# Tuning an antibody Fv against an MgtE intracellular domain

Target, a magnesium transporter MgtE intracellular domain-containing protein from a Bacilli bacterium: MDIKKIIPFLDDESLNLLVDKALEGKISESELVYALPFLSQEHITKVYQAIVEKRITFKIEVLLPFMSEALVEDLYSKVINKETDIIDEAVILPFLKPDKIKSMFINYINKL

Starting Fv: VH: EVQLQESGAELMKPGASVKISCKATGYTDTDGYTEWIKQRPGHSLEWIGEIKISEGKTYYNEKVKGKVTFTADASSNTAYMQLSSLTSEDSAVYYCAREDGIFEYWGQGTTLTVSS VL: DIELTQSPATLSVTPGDSVSLSCRASQSVKKALHWYQQKSHESPRLLIKYVGMKISGIPSRFSGSGSGTDFTLSINSVETEDFGVYFCQQTLIDPYTFGGGTKLDIK

Backbone model:
């Protein structure tokens, strides 16, 4: 079965199973990329957490276009505070809103 | 570095058949697909279909059924596209591309001219 | 098949101008929308995948936005090397389809 061709037709229960297998390391990065446009924010959050916690080895950059504002902000915060080194902070910046960049900068400079 | 090298330009008569090759070199995902794209002069890009080189599995755009046949040689990482019963409508540049439906790597294009 | 409609068909600008190129899908393609540049006598070049993810080496003046059915490629301060034709592509459902292109010409 070519899973990449089936993904657009999967129901929510089937997508849950796909994500569960991805979290077990049993789905290739290529297969996961094909699924990303169909995944819920709950699914994206689970995959994000697994990558940040190093439970799976997918590149976080692959997820960026599909991440919510909250997740992008969480990732940026972790990188800036040196809680993770999985991605260069400059790669994250295009996905942050200008107002949020400003508020993060103000918080940073005021704590010096 | 991934490179896709297509076979050279072809001048063909109506009714003939032609086979275009696309050889991939460098680090390539053998689990991915080689894509074929047609571009007639002054027209947009048209997806012809794809082949998974490792398995020989093919998918065709419905519009090209009966015109096009994909084959592959996994040992040489080479995909082939054969066009049959050529007409002037087949005159175009044909590209191969990779990977996985998002075309990051492109061949240089093969110009096919079908003239009476 | 998902039809992608690009507008305008041609956009004539002077270097230094900023432009926006539109791509509209006949049905939602979610975020599976990509942008290519094609210069005269060259293969297409992938600029942006998944609406806004810029490919390595693509200048910062390029950006993409949108979702669902309406998408935009923006070029801030056009340079002479940017002239050519721009295509959008969807990869949500087979057959993968391209827009008709927007030609970016020097005024």
């Amino acid at each position: 079965m070519d899973i990449k061709k089936i993904i657009p037709f999967l129901d929510d229960e089937s997508l849950n199973l796909l994500v569960d297998k991805a979290l077990e390391g049993k789905i290739s990065e290529s297969e996961l990329v094909y699924a990303l446009p169909f995944l819920s924010q709950e699914h994206i959050t689970k995959v994000y957490q697994a990558i940040v916690e190093k439970r799976i080895t997918f590149k976080i950059e692959v997820l960026l276009p599909f991440m919510s504002e909250a997740l992008v902000e969480d990732l940026y915060s972790k990188v800036i505070n040196k809680e993770t080194d999985i991605i260069d902070e400059a790669v994250i910046l295009p996905f942050l809103k200008p107002d949020k960049i400003k508020s993060m900068f103000i918080n940073y400079i005021n704590k010096l | 570095e991934v490179q896709l090298q297509e076979s050279g330009a072809e001048l063909m008569k109506p009714g003939a058949s032609v086979k275009i090759s696309c050889k991939a070199t460098g680090y390539t995902d053998t689990d991915g697909y080689t894509e074929w794209i047609k571009q007639r002069p002054g027209h947009s890009l048209e997806w012809i279909g794809e082949i998974k080189i490792s398995e020989g599995k093919t998918y065709y755009n419905e519009k090209v059924k009966g015109k096009v046949t994909f084959t592959a040689d996994a040992s040489s990482n080479t995909a082939y596209m054969q066009l049959s019963s050529l007409t002037s409508e087949d005159s175009a540049v044909y590209y191969c591309a990779r990977e996985d439906g998002i075309f990051e790597y492109w061949g240089q294009g093969t110009t096919l001219t079908v003239s009476s | 098949d998902i039809e992608l409609t690009q507008s305008p068909a041609t956009l004539s600008v002077t270097p230094g101008d900023s432009v926006s190129l539109s791509c509209r899908a006949s049905q939602s393609v979610k975020k599976a929308l990509h942008w290519y540049q094609q210069k005269s006598h060259e293969s297409p070049r992938l600029l942006i995948k998944y609406v806004g993810m810029k490919i390595s080496g693509i200048p910062s003046r390029f950006s993409g936005s949108g979702s669902g059915t309406d998408f935009t490629l923006s070029i801030n301060s056009v340079e002479t090397e940017d002239f050519g034709v721009y295509f959008c592509q969807q990869t949500l459902i087979d057959p993968y389809t391209f827009g008709g292109g927007t030609k970016l010409d020097i005024k």

The site combined a polar patch (D2, K4, K5, S30) with a largely hydrophobic helical surface (V33, P37, F38, P65, F66). The heavy chain started on the polar patch and the light chain mostly on the helices. Antibody residues carry H: or L:, target residues have no prefix, and numbering is sequential along each chain. All structures and binding outcomes here were computed, not measured.

## Step 1: CDR-L2 and CDR-L3

With L:G52T and L:D94P in place, the binder was predicted to underperform the starting design. L:G52 had only grazed F95, while L:D94 had formed a salt bridge with K5. Proline cannot supply that charge, a plausible cost, but the variant could not be placed reliably and neither substitution was tested alone.

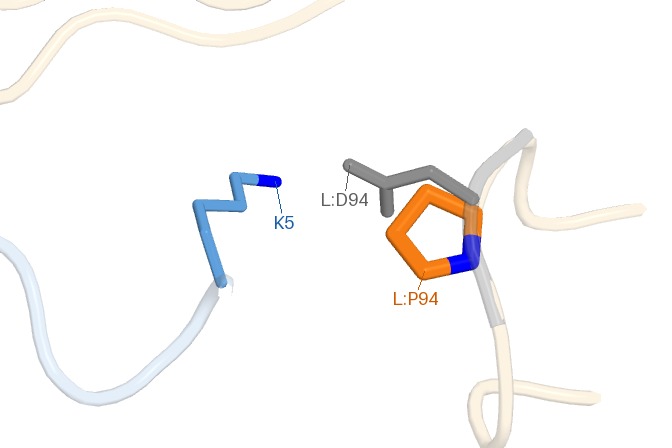
L:D94P beside K5, with the old side chain gray, the new one orange and target residues blue. Each close-up shows one of several predicted models, with close polar atoms joined by dashes; the description keeps to bonds found in a majority of the models.

## Step 2: CDR-L1

When L:K31Y was applied, predicted binding went down. The lysine had hydrogen-bonded to the P65 backbone and rested against F66. A rigid ring probably cannot do both jobs, although no dependable pose emerged to check this.

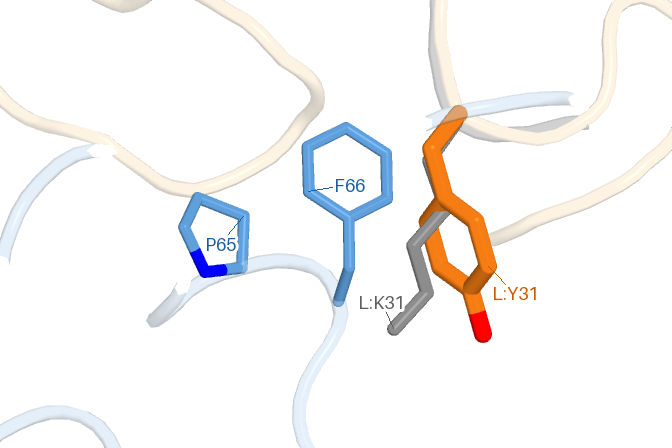
L:K31Y overlaid on the earlier pose, near P65 and F66.

## Step 3: CDR-H3

After H:I102Y, the binder showed a predicted gain in affinity and became the current lead. Neither side chain held a steady target contact. Elsewhere, K4 gained a salt bridge from H:E50 and a hydrogen bond from L:Y96, while H:K57 left D2 and L:Y50 left V33. The benefit may therefore have been indirect.

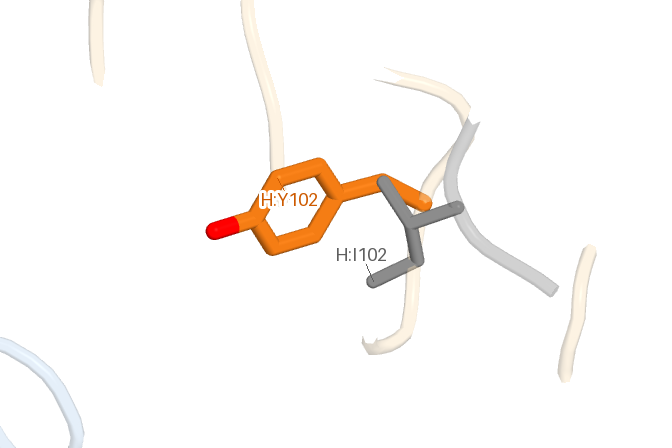
H:I102Y, with no target residue close enough to draw.

## Step 4: CDR-H3 and CDR-L3

As for H:E99W, L:L92V and L:I93L, predicted binding fell. Tryptophan gave up the glutamate's salt bridge to K4 and only brushed V33. L:V92 kept F38 but lost P37, while L:L93 reached F9. L:Y96 also switched its hydrogen bond from K4 to K5, so the blame could not be assigned to one change.

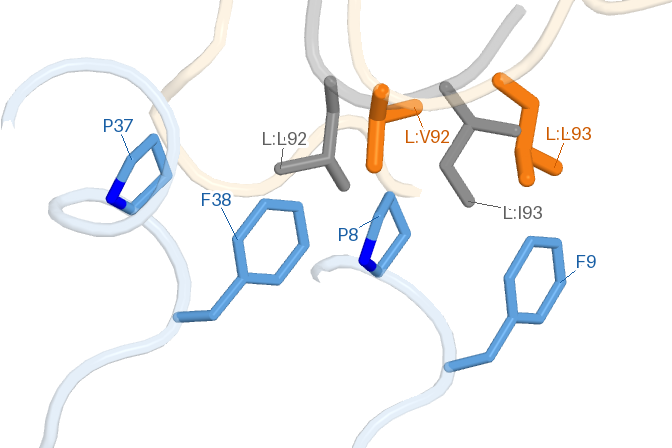
L:L92V and L:I93L with P8, F9, P37 and F38.

## Step 5: CDR-H1, CDR-H2 and CDR-L2

With H:Y33R, H:Y59N and L:Y50K, the binder was predicted to fall far short of the current lead. Both heavy-chain tyrosines had hydrogen-bonded to D2, and L:Y50 had covered P65 and F66. No trustworthy pose remained. Removing three rings while adding positive charge near target lysines and a hydrophobic surface was probably too much.

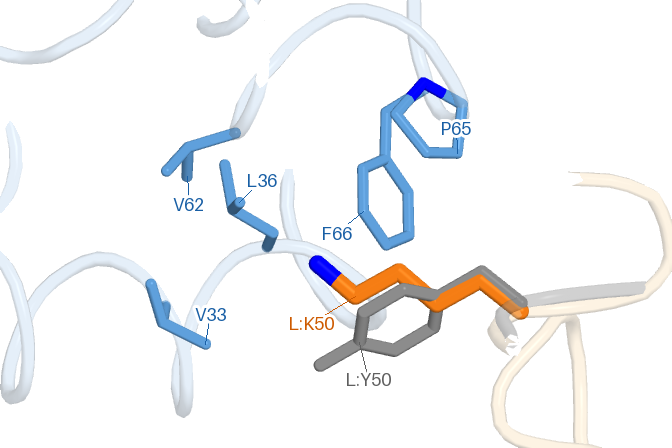
L:Y50K overlaid on the earlier pose, among V33, L36, V62, P65 and F66.

## Step 6: CDR-L3

When L:L92V was applied alone, modelled binding dropped. The shorter side chain again held F38 without reaching P37. L:K30 and L:A32 picked up P37, but K4 lost its bonds to H:E50 and L:Y96, which may have mattered more.

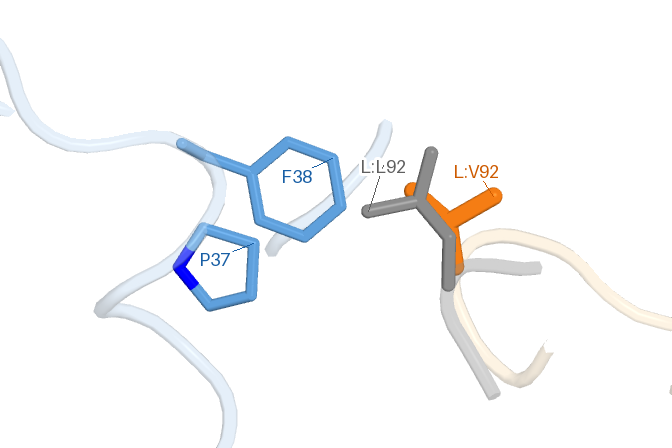
L:L92V beside P37 and F38.

## Step 7: CDR-L2 and CDR-L3

After L:M53L, L:L92V and L:I93L, predicted affinity rose, and all three were carried forward. L:L53 added E61 to the methionine's contacts with P65 and F95. L:L93 settled against P8, which isoleucine had barely reached, and L:Y50 gained V62. L:V92 still missed P37, but this time no K4 bonds were lost. Since valine alone had hurt, the gain presumably came from the leucines or the combination.

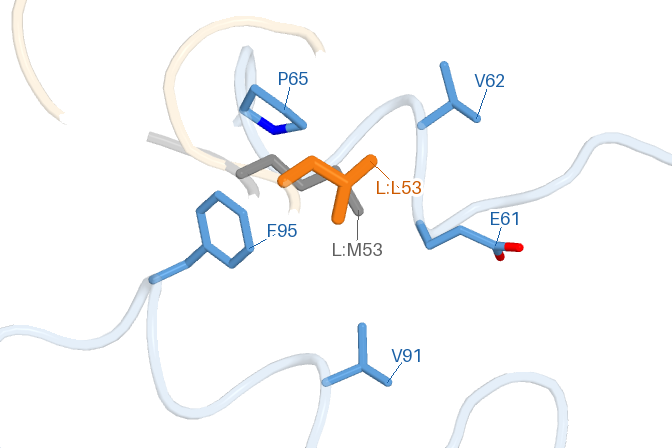
L:M53L among E61, V62, P65, V91 and F95.

## Step 8: CDR-H2 and CDR-L2

For H:K57I with L:G52S, predicted binding went up, giving a new lead. Position H:57 lost its faint contact with D2, and L:S52 skimmed P65 as well as F95. Such marginal contacts did not explain the gain.

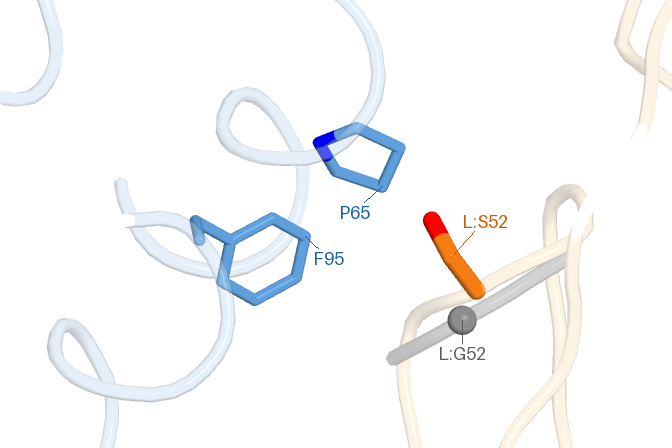
L:G52S near P65 and F95.

## Step 9: CDR-H1

With H:Y33N in place, the binder was predicted to trail the current lead. Asparagine preserved the hydrogen bond to D2 but not the ring's packing against K4. H:Y59 also lost its D2 hydrogen bond, and H:D31 came near the like-charged E31. The tyrosine apparently offered more than a polar tip.

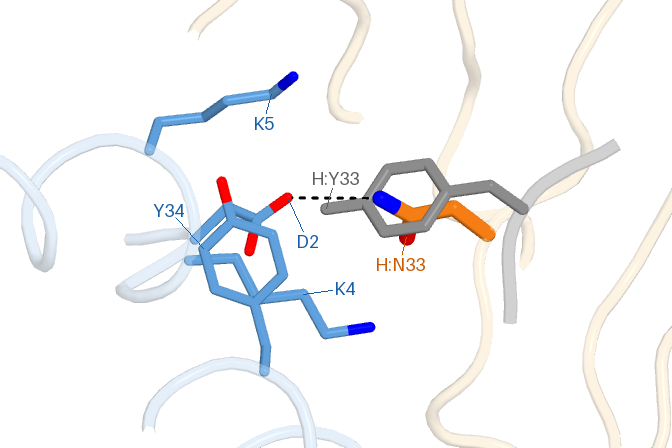
H:Y33N with D2, K4, K5 and Y34.

## Step 10: CDR-H1

When H:D31E and H:T34S were applied, predicted binding stayed flat, and neither was kept. H:D31 had lightly touched K4, S28 and S30, whereas glutamate brushed only S28. Position H:34 had no steady contact either way. L:Y96 gained a hydrogen bond to Y34 without evident benefit.

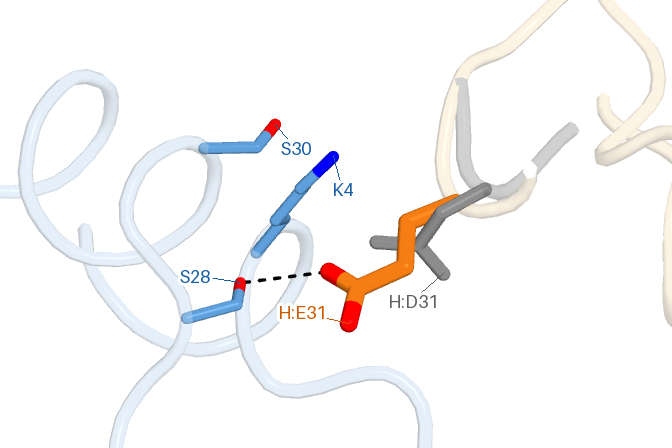
H:D31E near K4, S28 and S30.

## Step 11: CDR-L2 and CDR-L3

After L:S52A, L:L53W and L:L93I, the binder showed a large predicted loss in affinity. Alanine stayed peripheral, and tryptophan added F95 to the leucine's contacts with E61, V62 and P65. Isoleucine at L:93 surrendered the packing on P8 and F9. That loss or the bulky indole could have been responsible.

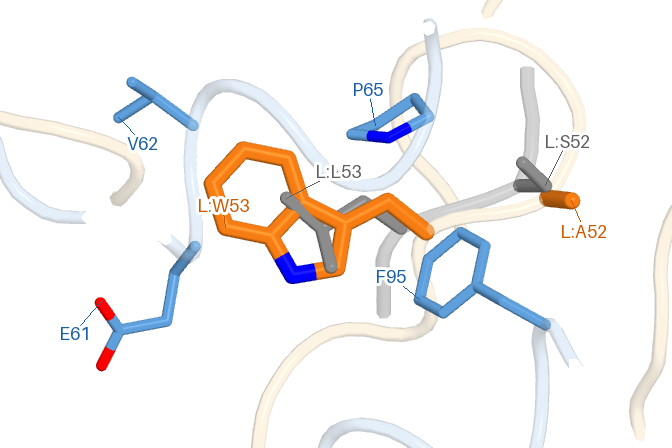
L:L53W and L:S52A with E61, V62, P65 and F95.

## Step 12: CDR-L2

As for L:L53Y alone, predicted binding fell sharply. Tyrosine reached L64 and F95 but left V62. Meanwhile L:A32 lost P37, L:Y50 lost V33 and L:L93 lost F9. This spread of losses suggested that the ring disturbed the seating of the whole light chain.

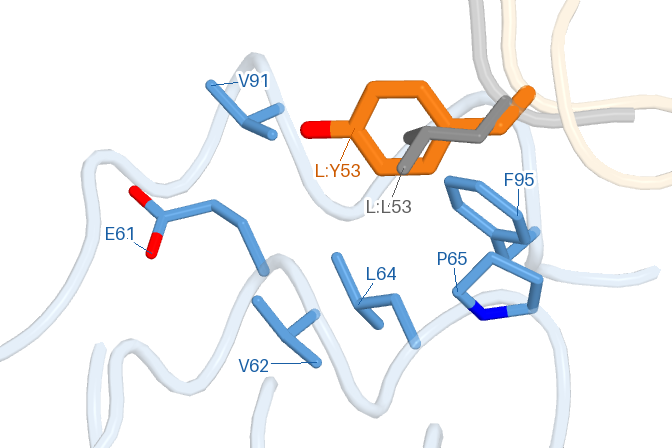
L:L53Y among E61, V62, L64, P65, V91 and F95.

## Step 13: CDR-H3 and CDR-L1

With H:Y102A and L:A32N, the binder was predicted to do far worse than the current lead. H:Y102 had by now come to rest on V33, a contact alanine lost. L:N32 still touched P37, but put a polar amide against a nonpolar ring. Either could have hurt, despite a new salt bridge from H:D100 to K59.

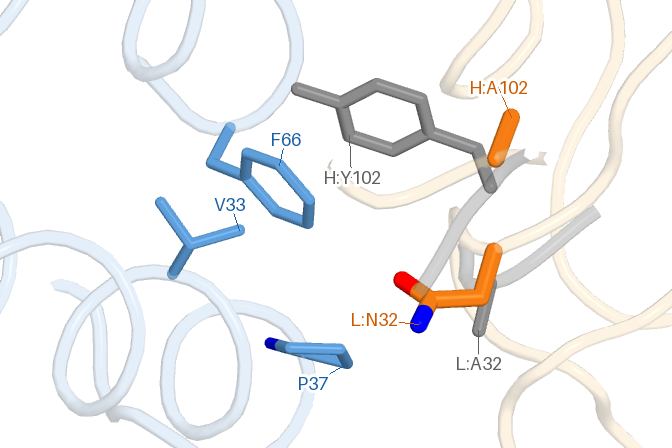
H:Y102A and L:A32N with V33, P37 and F66.

## Step 14: CDR-H1, CDR-L2 and CDR-L3

When H:Y33W, L:Y50I and L:D94Y were applied, predicted binding dropped steeply, leaving no reliable pose. The originals had bonded to D2, spanned V33, P37, P65 and F66, and paired with K5, respectively. Changing three anchors together hid their individual worth.

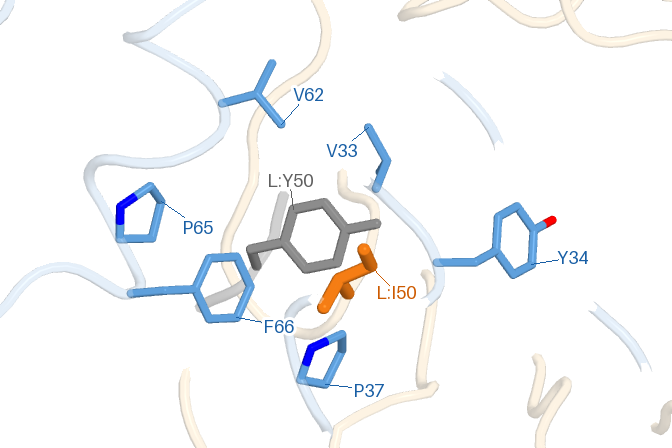
L:Y50I with V33, Y34, P37, V62, P65 and F66.

## Step 15: CDR-L3

After L:Y96W, the binder showed a large loss in computed affinity. Tyrosine had only grazed K5 and Y34 in the current lead, whereas tryptophan packed against Y34. However, H:Y59 lost its hydrogen bond to D2. The larger ring may have crowded the polar patch, though the contacts only partly explained the drop.

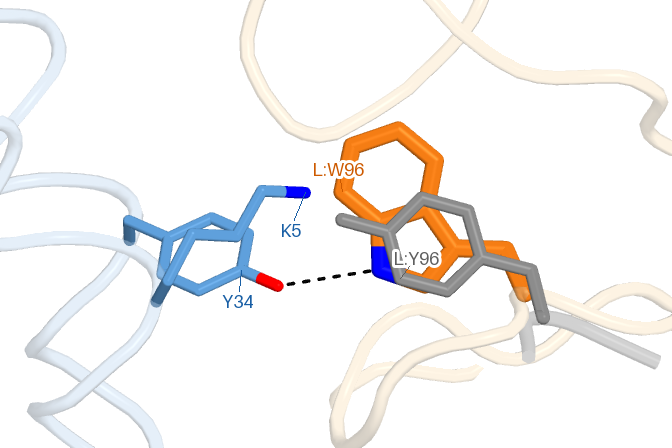
L:Y96W beside K5 and Y34.

## Step 16: CDR-H2 and CDR-L2

For H:Y59A with L:L53F, predicted binding went down. Alanine lost the D2 hydrogen bond and most contact with K5. Phenylalanine kept P65 and reached F95 but abandoned E61 and V62, while L:Y50 slipped off V33. This echoed the other aromatics at L:53, although the missing tyrosine could also account for it.

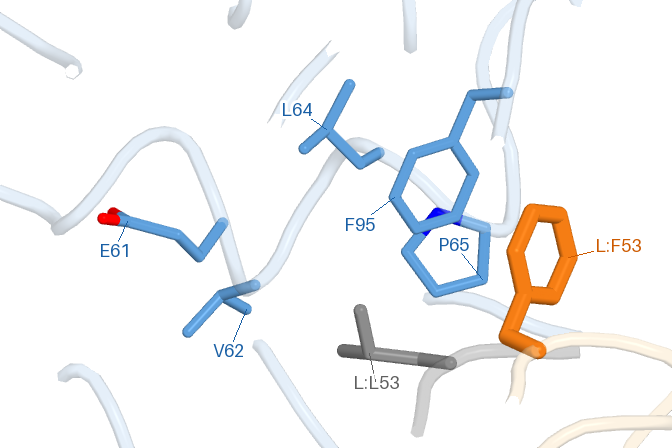
L:L53F among E61, V62, L64, P65 and F95.

## Step 17: CDR-L2

With L:K54A and L:I55E in place, the binder was predicted to outperform the current lead and replaced it. Neither position contacted the target steadily, before or after. However, H:E99 gained a salt bridge to K4 and a hydrogen bond to Y34, and H:Y33 packed against Y34. A more negative Fv may suit this lysine-bearing site, but that remained an inference.

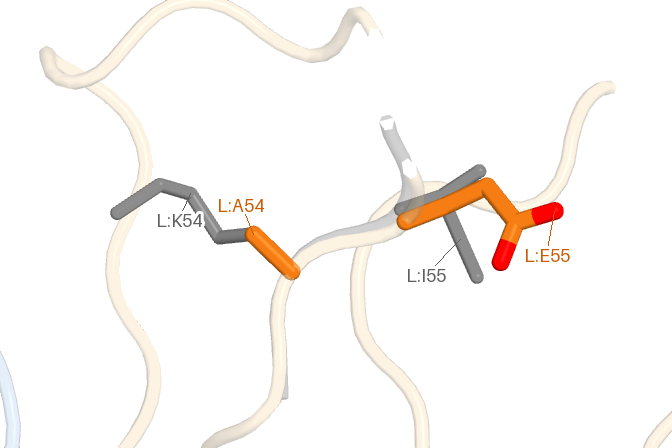
L:K54A and L:I55E, with no target residue close enough to draw.

## Step 18: CDR-H1, CDR-H2 and CDR-H3

When H:D29S, H:I53M and H:E99W were applied, predicted binding was about unchanged, so the current lead stayed. The first two positions made no steady contact. Tryptophan traded the glutamate's bonds to K4 and Y34 for packing on K4. H:D100 lost S30 and L:Y50 gained P37, so new packing may have offset the polar losses.

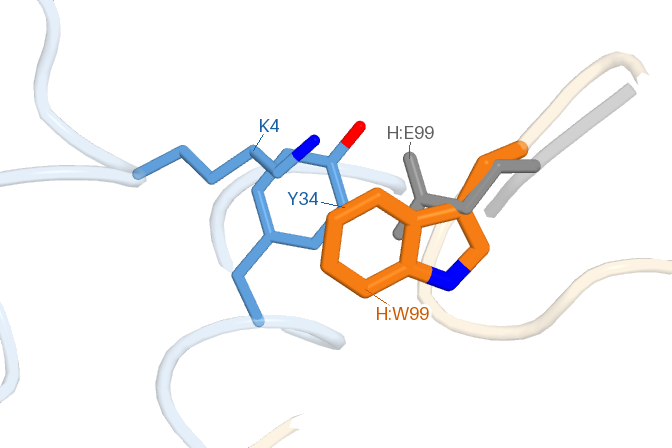
H:E99W beside K4 and Y34.

## What the target wants from a binder

The best design came from step 17 and carried H:K57I, H:I102Y, L:G52S, L:M53L, L:K54A, L:I55E, L:L92V and L:I93L. It was predicted to bind far better than the start, with a confidently modelled interface.

Final Fv: VH: EVQLQESGAELMKPGASVKISCKATGYTDTDGYTEWIKQRPGHSLEWIGEIKISEGITYYNEKVKGKVTFTADASSNTAYMQLSSLTSEDSAVYYCAREDGYFEYWGQGTTLTVSS VL: DIELTQSPATLSVTPGDSVSLSCRASQSVKKALHWYQQKSHESPRLLIKYVSLAESGIPSRFSGSGSGTDFTLSINSVETEDFGVYFCQQTVLDPYTFGGGTKLDIK

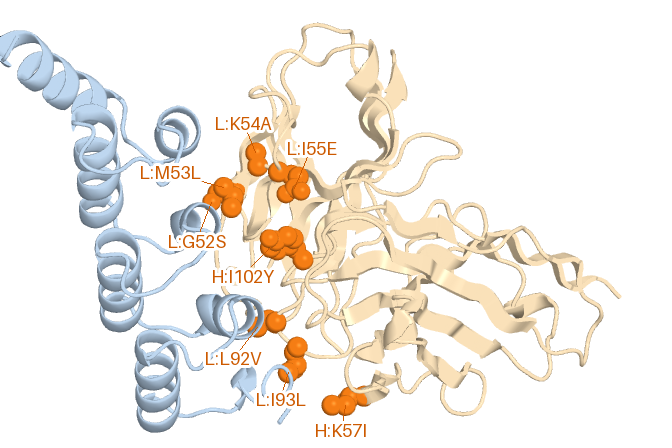
The final complex, with the target pale blue, the binder pale orange and side chains changed from the start as orange spheres.

At the polar patch, the predictions favored acids and tyrosines. H:E35, H:E50, H:E99 and L:D94 paired with K4 or K5, and H:D100 with K59, although H:E99 was replaceable in one combination. Tyrosines at H:33, H:59 and L:96 combined hydrogen bonding with packing around D2, K4 and K5, and tyrosine was also preferred at H:102.

On the helices, they favored closely fitting side chains: L:Y50 across V33, V62, P65 and F66, leucine at L:53 by V62 and P65, leucine at L:93 on P8 and F9, and a small L:A32 against P37. L:K31 was worth keeping for its backbone hydrogen bond to P65.

The predictions argued against aromatics at L:53 or L:31, tryptophan at L:96, asparagine at H:33, and shortening L:92 without accompanying changes. A bigger side chain that touched more of the target was no guarantee of better predicted binding.